Minibinder replacements against peptide deformylase

A cysteine in a loop is the most distinctive residue of this site on peptide deformylase, where it helps hold the metal that the enzyme uses to remove formyl groups from new proteins. Nearby lie a partly hydrophobic pocket and several acidic side chains.

Target sequence: MNEADFSGAAATAQATPILIAPQAVLRQKGRVVRPEDMAALREGLPGMFAAMYQAPGIGLAAPQIGISMRYAIVDLGEEDAREPIVLINPEIISESEVLHSREEGCLSLPNQYAEVVRPEAVRVRYTSLAGEQIERDVDGLLATCIQHEIDHLDGVLFVDHLSALRRNMILRRLAKEQKAKRG

Starting binder, 63 residues: MSRDYSWAEFYRRRIRRRLKKKFGEEKYRRLKSYLDSLGDDEEKLQEFMRFLRERYGIDIFSY

Computed backbone of the complex, before any changes:
């Protein structure tokens, strides 16, 4: 079973609920994925991919579905050309000096957007679903996406890259919108 | 080596698909014509995404 198989299984899976800030798990550092975790991890992937695709999103980290473990999924492809990546225990091992600004949003902070400055390129190390250690040089949108998802594994939200004033304004607005939606 | 993604091509392709799903042929062609005029200008493509979100409630993607 490879990434494409689990991405494809999303079509018939029930999407796993995505948690909204300030849920506590979104601020925890996820624990390392071990070999004994892999069966449960694989079992949850169809629902995780379904959650990401239906939102719609291009990335989703395990804490966003309530799992405080170090894995995430990314897919920059479209419905007719899916390109799923499963990042197990990912680490950024080097960053470009060149920075790039992109507007970011997050499935756990609905309707909140801000420009975030990040390295334009990174070298990432991770374990694949097959158990292979992979090192990749990535740039552009893929680099932004991977950095965003790795932040989630450390309990970091995209707003944490902003000034404290802007971050707090966004979080207050989010809380107000979530209260109004419930109420 | 890793696959290189052109971010401009990524934005244009996803925007175009959402426009085609949302609108009738006439409005789609007008918005597509504007989209095509933006070329590879990432700043303008991101502004267009914000416009679509704000004006029409169209969600292109999120992280």
């Amino acid at each position: 079973m490879n990434e494409a198989d689990f991405s494809g299984a999303a079509a018939t899976a029930q999407a796993t609920p995505i948690l909204i800030a300030p849920q506590a798990v979104l601020r925890q550092k996820g624990r390392v994925v071990r070999p004994e975790d892999m069966a449960a991890l694989r079992e949850g992937l169809p629902g995780m991919f379904a959650a990401m695709y239906q939102a719609p999103g291009i990335g989703l980290a395990a804490p966003q579905i309530g799992i405080s473990m170090r894995y995430a999924i990314v897919d920059l492809g479209e419905e007719d050309a899916r390109e799923p990546i499963v990042l197990i225990n990912p680490e950024i091992i080097s960053e470009s000096e060149v920075l790039h600004s992109r507007e970011e949003g997050c499935l756990s902070l609905p309707n909140q957007y801000a420009e975030v400055v990040r390295p334009e390129a990174v070298r990432v190390r991770y374990t694949s679903l097959a158990g292979e250690q992979i090192e990749r040089d990535v740039d552009g949108l893929l680099a932004t996406c991977i950095q965003h998802e790795i932040d989630h594994l450390d309990g970091v939200l995209f707003v944490d890259h902003l000034s404290a004033l802007r971050r707090n304004m966004i979080l207050r607005r989010l809380a107000k919108e979530q209260k109004a939606k419930r109420g | 080596m890793s696959r290189d993604y052109s971010w401009a091509e990524f934005y244009r392709r996803r925007i175009r698909r959402r426009l085609k799903k949302k609108f009738g042929e006439e409005k789609y062609r007008r918005l597509k014509s504007y989209l095509d005029s933006l070329g590879d200008d990432e700043e303008k493509l991101q502004e267009f995404m914000r416009f679509l979100r704000e004006r029409y409630g169209i969600d292109i993607f999120s992280y």

All structures and outcomes were computed rather than measured, each effect coming from a comparison of predicted interfaces. Every variant was made from the best design so far and judged against it.

The first variant had valine in place of the binder's Leu52, a third-helix residue with no steady target contact. The predicted stability of the complex was essentially unchanged. Valine made no steady contact either, and leucine stayed.

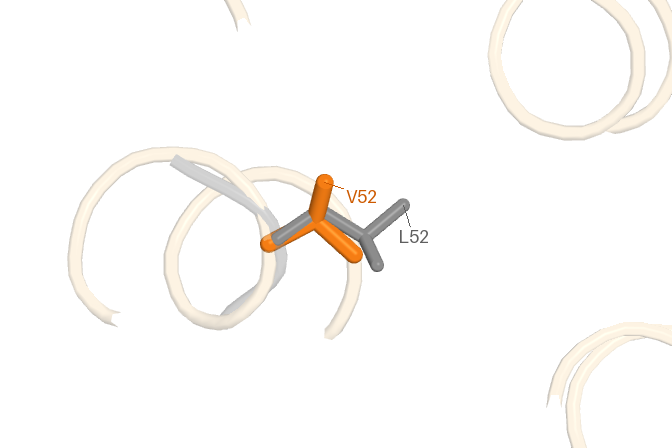
Valine in place of Leu52, with the old side chain gray and the new one orange; target residues, blue in close-ups, are too distant to appear here. In every panel, a dashed line is a polar contact in that particular model; only those that persist from model to model count as bonds in the text.

Serine was tried in place of the binder's C-terminal Tyr63, which sat among target Ile58, Glu104, Leu141, Thr144, Cys145 and His148. This was predicted to destabilize the complex greatly, and it was dropped. No reliable binding arrangement emerged; serine was probably too small to fill the pocket.

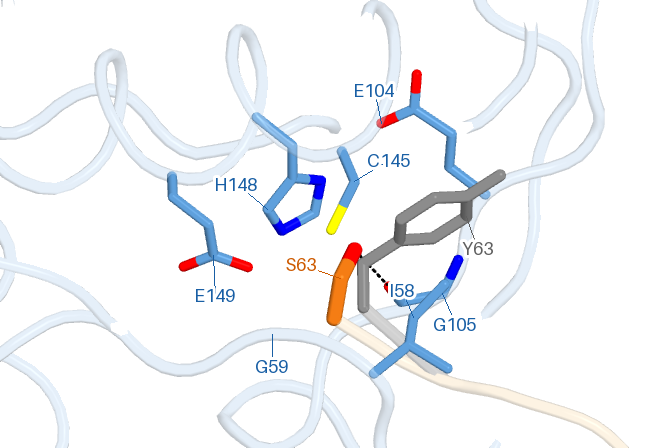
Serine in place of Tyr63, near target Ile58, Cys145 and His148.

In the binder's first helix, tyrosine went in place of Phe10, which rested against target Leu76 and Leu141. The replacement was predicted to stabilize the complex and was carried forward. Tyrosine kept both contacts and added a hydrogen bond to the Leu76 backbone, while binder Trp7 gained contacts with target Leu76 and Asp139. These additions apparently outweighed some hydrogen bonds lost at the binder's tail.

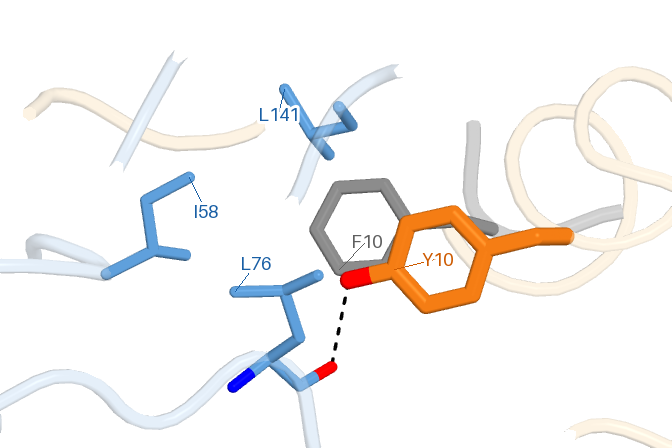
Tyrosine in place of Phe10, beside target Leu76 and Leu141.

Next came methionine in place of Arg53, a third-helix binder residue that formed a salt bridge with target Glu103 and lay against Tyr113. A large destabilization was predicted, so arginine stayed. The binder could not be placed with confidence, perhaps because methionine offered length without positive charge.

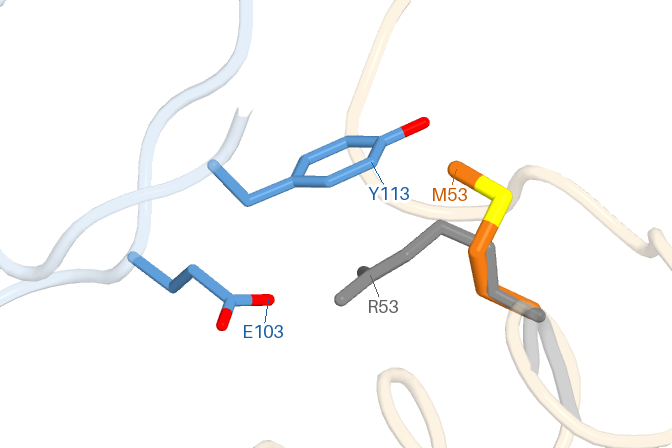
Methionine in place of Arg53, overlaid on the earlier pose with target Glu103 and Tyr113.

Another variant put arginine in place of the binder's Tyr63, which filled the pocket and now hydrogen-bonded to target His148 and the Glu103 backbone. It was predicted to destabilize the complex severely and was rejected. Its position was uncertain, but burying a charge among Ile58, Leu141 and Cys145 would plausibly be costly.

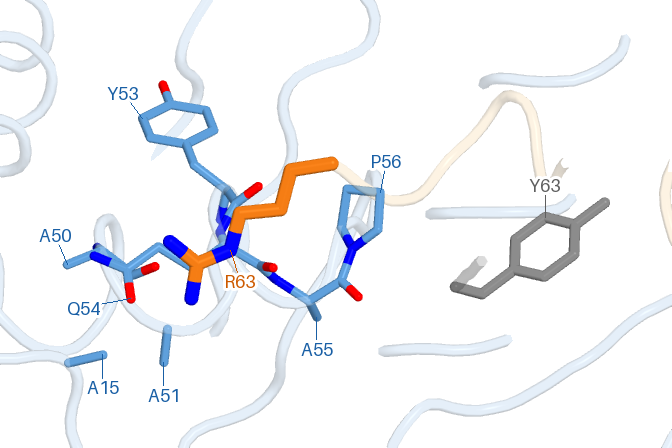
Arginine in place of Tyr63, overlaid on the earlier pose with target Tyr53, Gln54 and Pro56.

Arginine was also tested in place of the binder's Tyr10, the ring against target Leu76 and Leu141. The model predicted a less stable complex, and tyrosine was retained. Arginine kept the Leu76 contacts and formed a salt bridge with target Glu83, but lost Leu141. An aromatic ring seemed better suited to spanning both leucines.

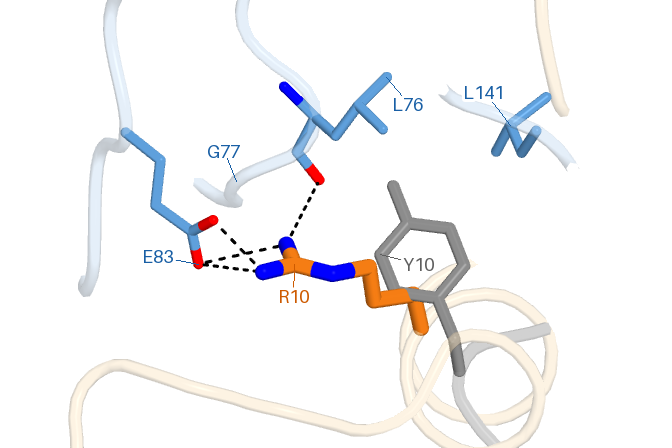
Arginine in place of Tyr10, with target Leu76, Glu83 and Leu141.

With glutamine in place of binder Arg53, the partner of target Glu103 and Tyr113, the complex was predicted to be far less stable. The variant had no dependable pose and was discarded. Hydrogen-bonding ability alone apparently could not substitute for a salt bridge.

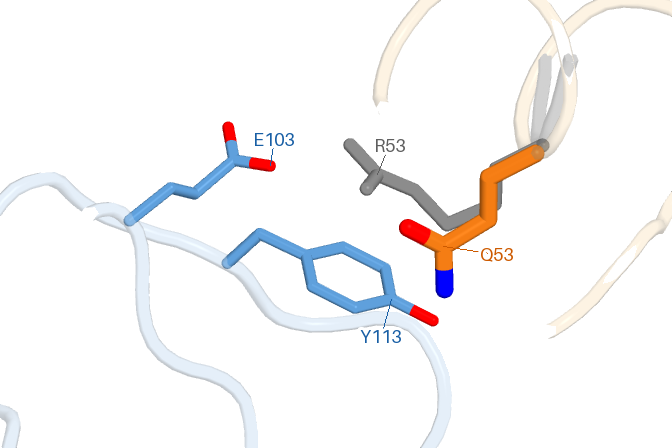
Glutamine in place of Arg53, overlaid on the earlier pose with target Glu103 and Tyr113.

Glutamate in place of the same Arg53 reversed the charge facing target Glu103. This too was predicted to destabilize the complex greatly and was set aside. The placement was again unreliable, and repulsion between the glutamates may have compounded the lost attraction.

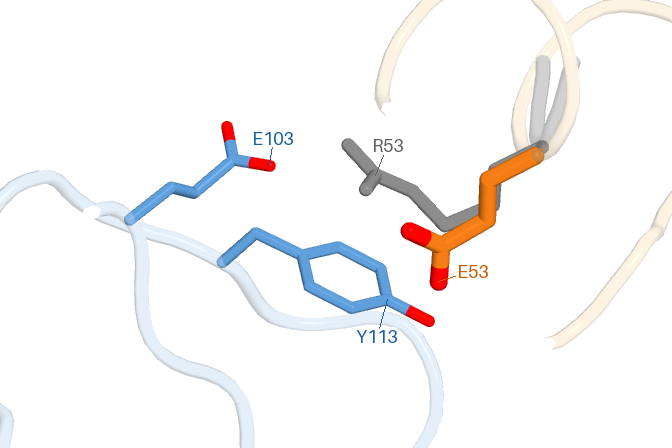
Glutamate in place of Arg53, overlaid on the earlier pose with target Glu103 and Tyr113.

Lysine was then put in place of binder Tyr63, in the pocket lined by target Ile58, Cys145 and His148. The prediction was a sharp destabilization, so tyrosine remained. No convincing pose was found; like arginine, lysine probably brought a charge the pocket could not accommodate.

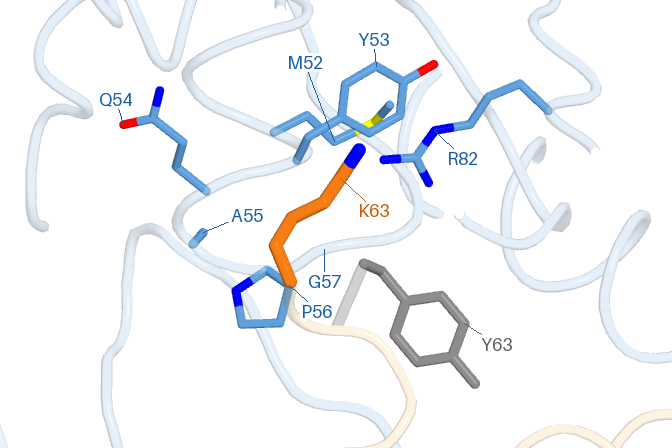
Lysine in place of Tyr63, overlaid on the earlier pose with target Tyr53, Pro56 and Gly57.

Histidine went in place of Arg17, which reached from the binder's first helix to form salt bridges with target Glu78 and Asp80. It was predicted to destabilize the complex and was not kept. Histidine only grazed target Glu79, presumably lacking the reach and charge to engage this acidic loop.

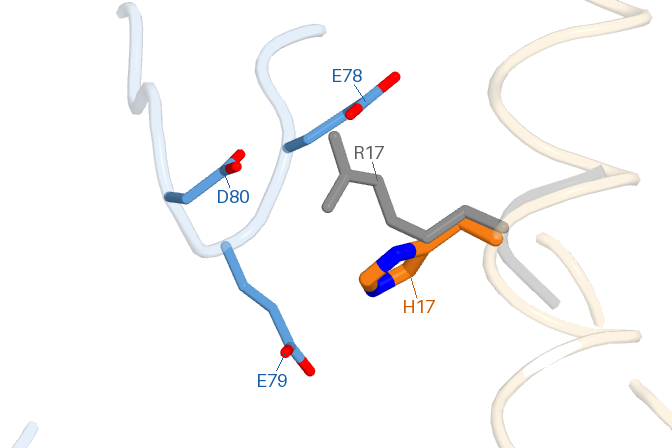
Histidine in place of Arg17, near target Glu78, Glu79 and Asp80.

A helical turn away, histidine was tried in place of binder Arg14, which paired with target Glu78 and hydrogen-bonded to the backbone of Leu76 and Gly77. Here the predicted destabilization was large, and arginine stayed. The model could not position the binder reliably; a short, mostly neutral ring was unlikely to serve both the acid and the backbone.

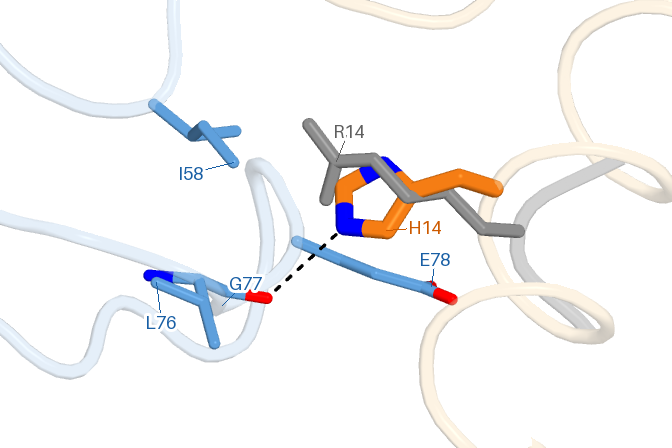
Histidine in place of Arg14, with target Leu76, Gly77 and Glu78.

Tyrosine was tested in place of the binder's first-helix Trp7, which covered target Leu76 and Asp139 through Leu142 and hydrogen-bonded to Asp139. The variant was predicted to destabilize the complex and was dropped. Tyrosine hydrogen-bonded to target Thr144 and the backbone of Gly140 and Leu141, but lost Leu76, Asp139 and Leu142. Tryptophan's broader ring probably covered this patch better.

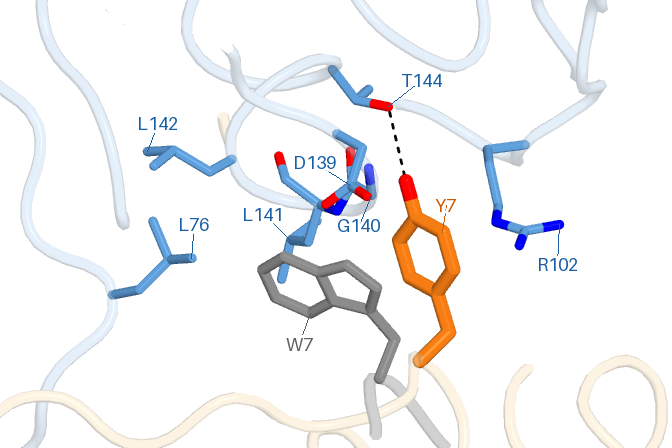
Tyrosine in place of Trp7, among target Leu76, Asp139, Leu141 and Thr144.

In the binder's tail, lysine went in place of Ser62, which touched target Leu107 and shared a backbone hydrogen bond with Ile58. Predicted stability stayed about level, and serine was retained. Lysine made the same contacts, suggesting that the backbone mattered more than the side chain.

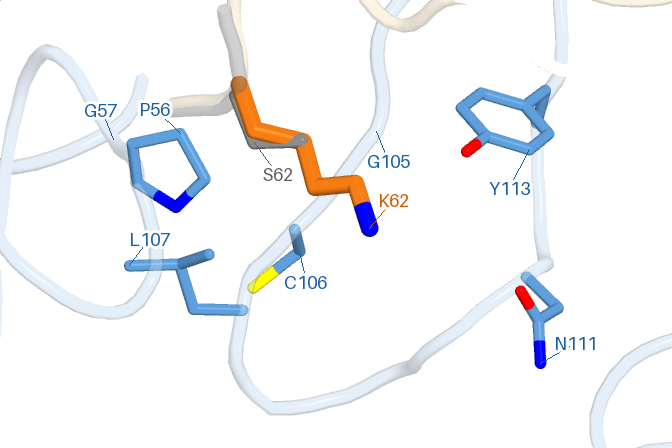
Lysine in place of Ser62, near target Pro56, Cys106 and Leu107.

Valine was put in place of Asp59, a binder loop residue that only brushed target Pro56 and Tyr113. This was predicted to stabilize the complex, and the variant became the best design so far. Valine merely skimmed Tyr113, so its own contacts did not explain the gain. Removing a negative charge near an acidic target may have helped.

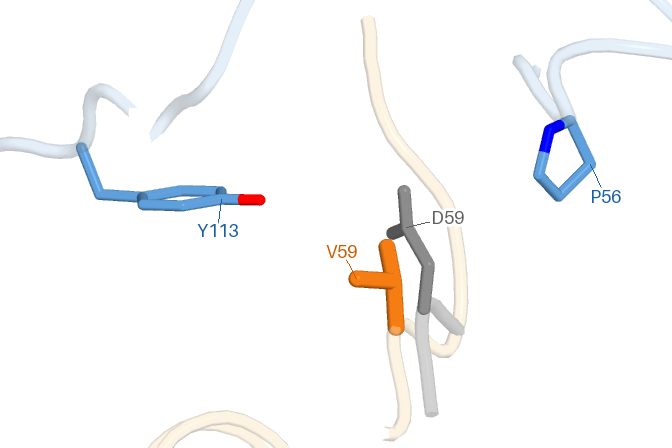
Valine in place of Asp59, near target Pro56 and Tyr113.

Alanine in place of binder Arg53, still paired with target Glu103 and lying against Tyr113, was predicted to destabilize the complex greatly. It was rejected. Alanine still touched Tyr113, but the salt bridge was gone, as were links from binder Arg3, Trp7 and Arg17 to target acids. Every replacement here removed the positive charge, the likeliest common cause.

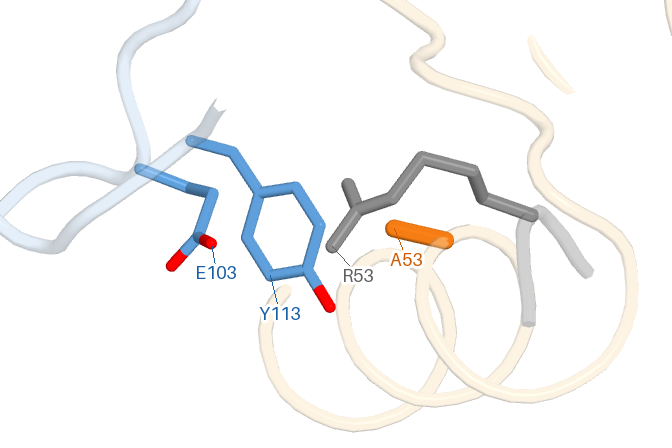
Alanine in place of Arg53, with target Glu103 and Tyr113.

Methionine was tried in place of binder Tyr63, then touching target Ile58, Glu104, Gly105, Leu141, Thr144, Cys145 and His148. The replacement was predicted to stabilize the complex and was kept. Methionine gave up Glu104 and Leu141 but nestled against Ile58, Thr144, Cys145 and His148, with a backbone hydrogen bond to Gly105. Larger than serine, neutral unlike lysine or arginine, and more flexible than tyrosine, it may simply have fitted best.

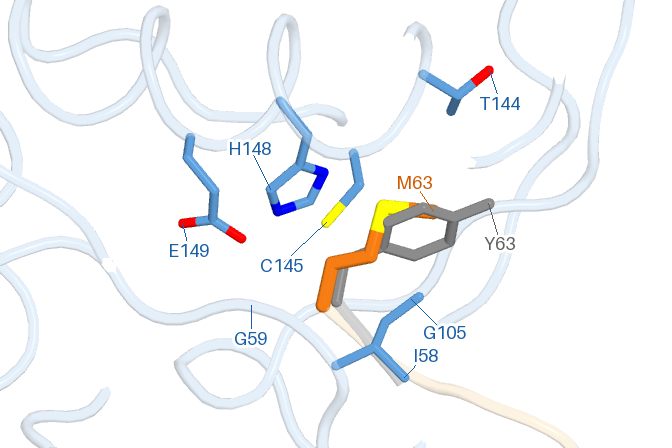
Methionine in place of Tyr63, among target Ile58, Thr144, Cys145 and His148.

The best design overall combined Tyr10, Val59 and Met63. It was predicted to form a far more stable complex than the starting binder, with a confidently modelled interface.

Final sequence: MSRDYSWAEYYRRRIRRRLKKKFGEEKYRRLKSYLDSLGDDEEKLQEFMRFLRERYGIVIFSM

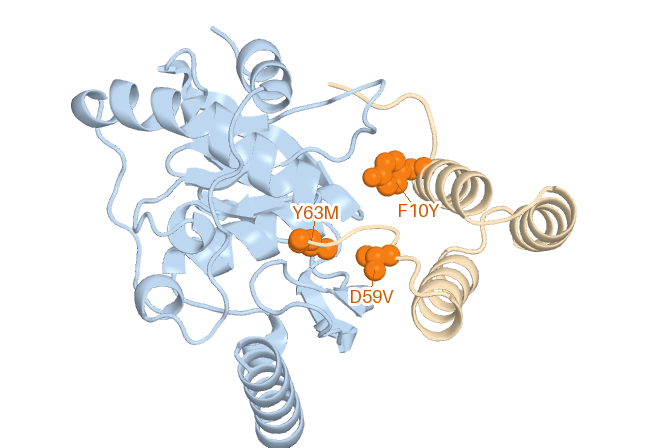
The final complex, with the target pale blue, the binder pale orange and the changed side chains as orange spheres.

For this target, the predictions favored a sizeable, uncharged side chain at binder position 63, with methionine the best tried, in the pocket of target Ile58, Thr144, Cys145 and His148. They favored aromatic cover over target Leu76 and Leu141, from tryptophan at binder position 7 and tyrosine at 10. They also favored arginines facing the target's acids: binder Arg53 at Glu103, Arg14 at Glu78, and Arg17 at Glu78 and Asp80. Valine was preferred to aspartate at binder position 59, while 52 and 62 each tolerated the one replacement tried. The changes to avoid, as modelled, were a tiny or positively charged residue in the pocket, reduced aromatic cover, and loss of those arginines, above all Arg53 and Arg14.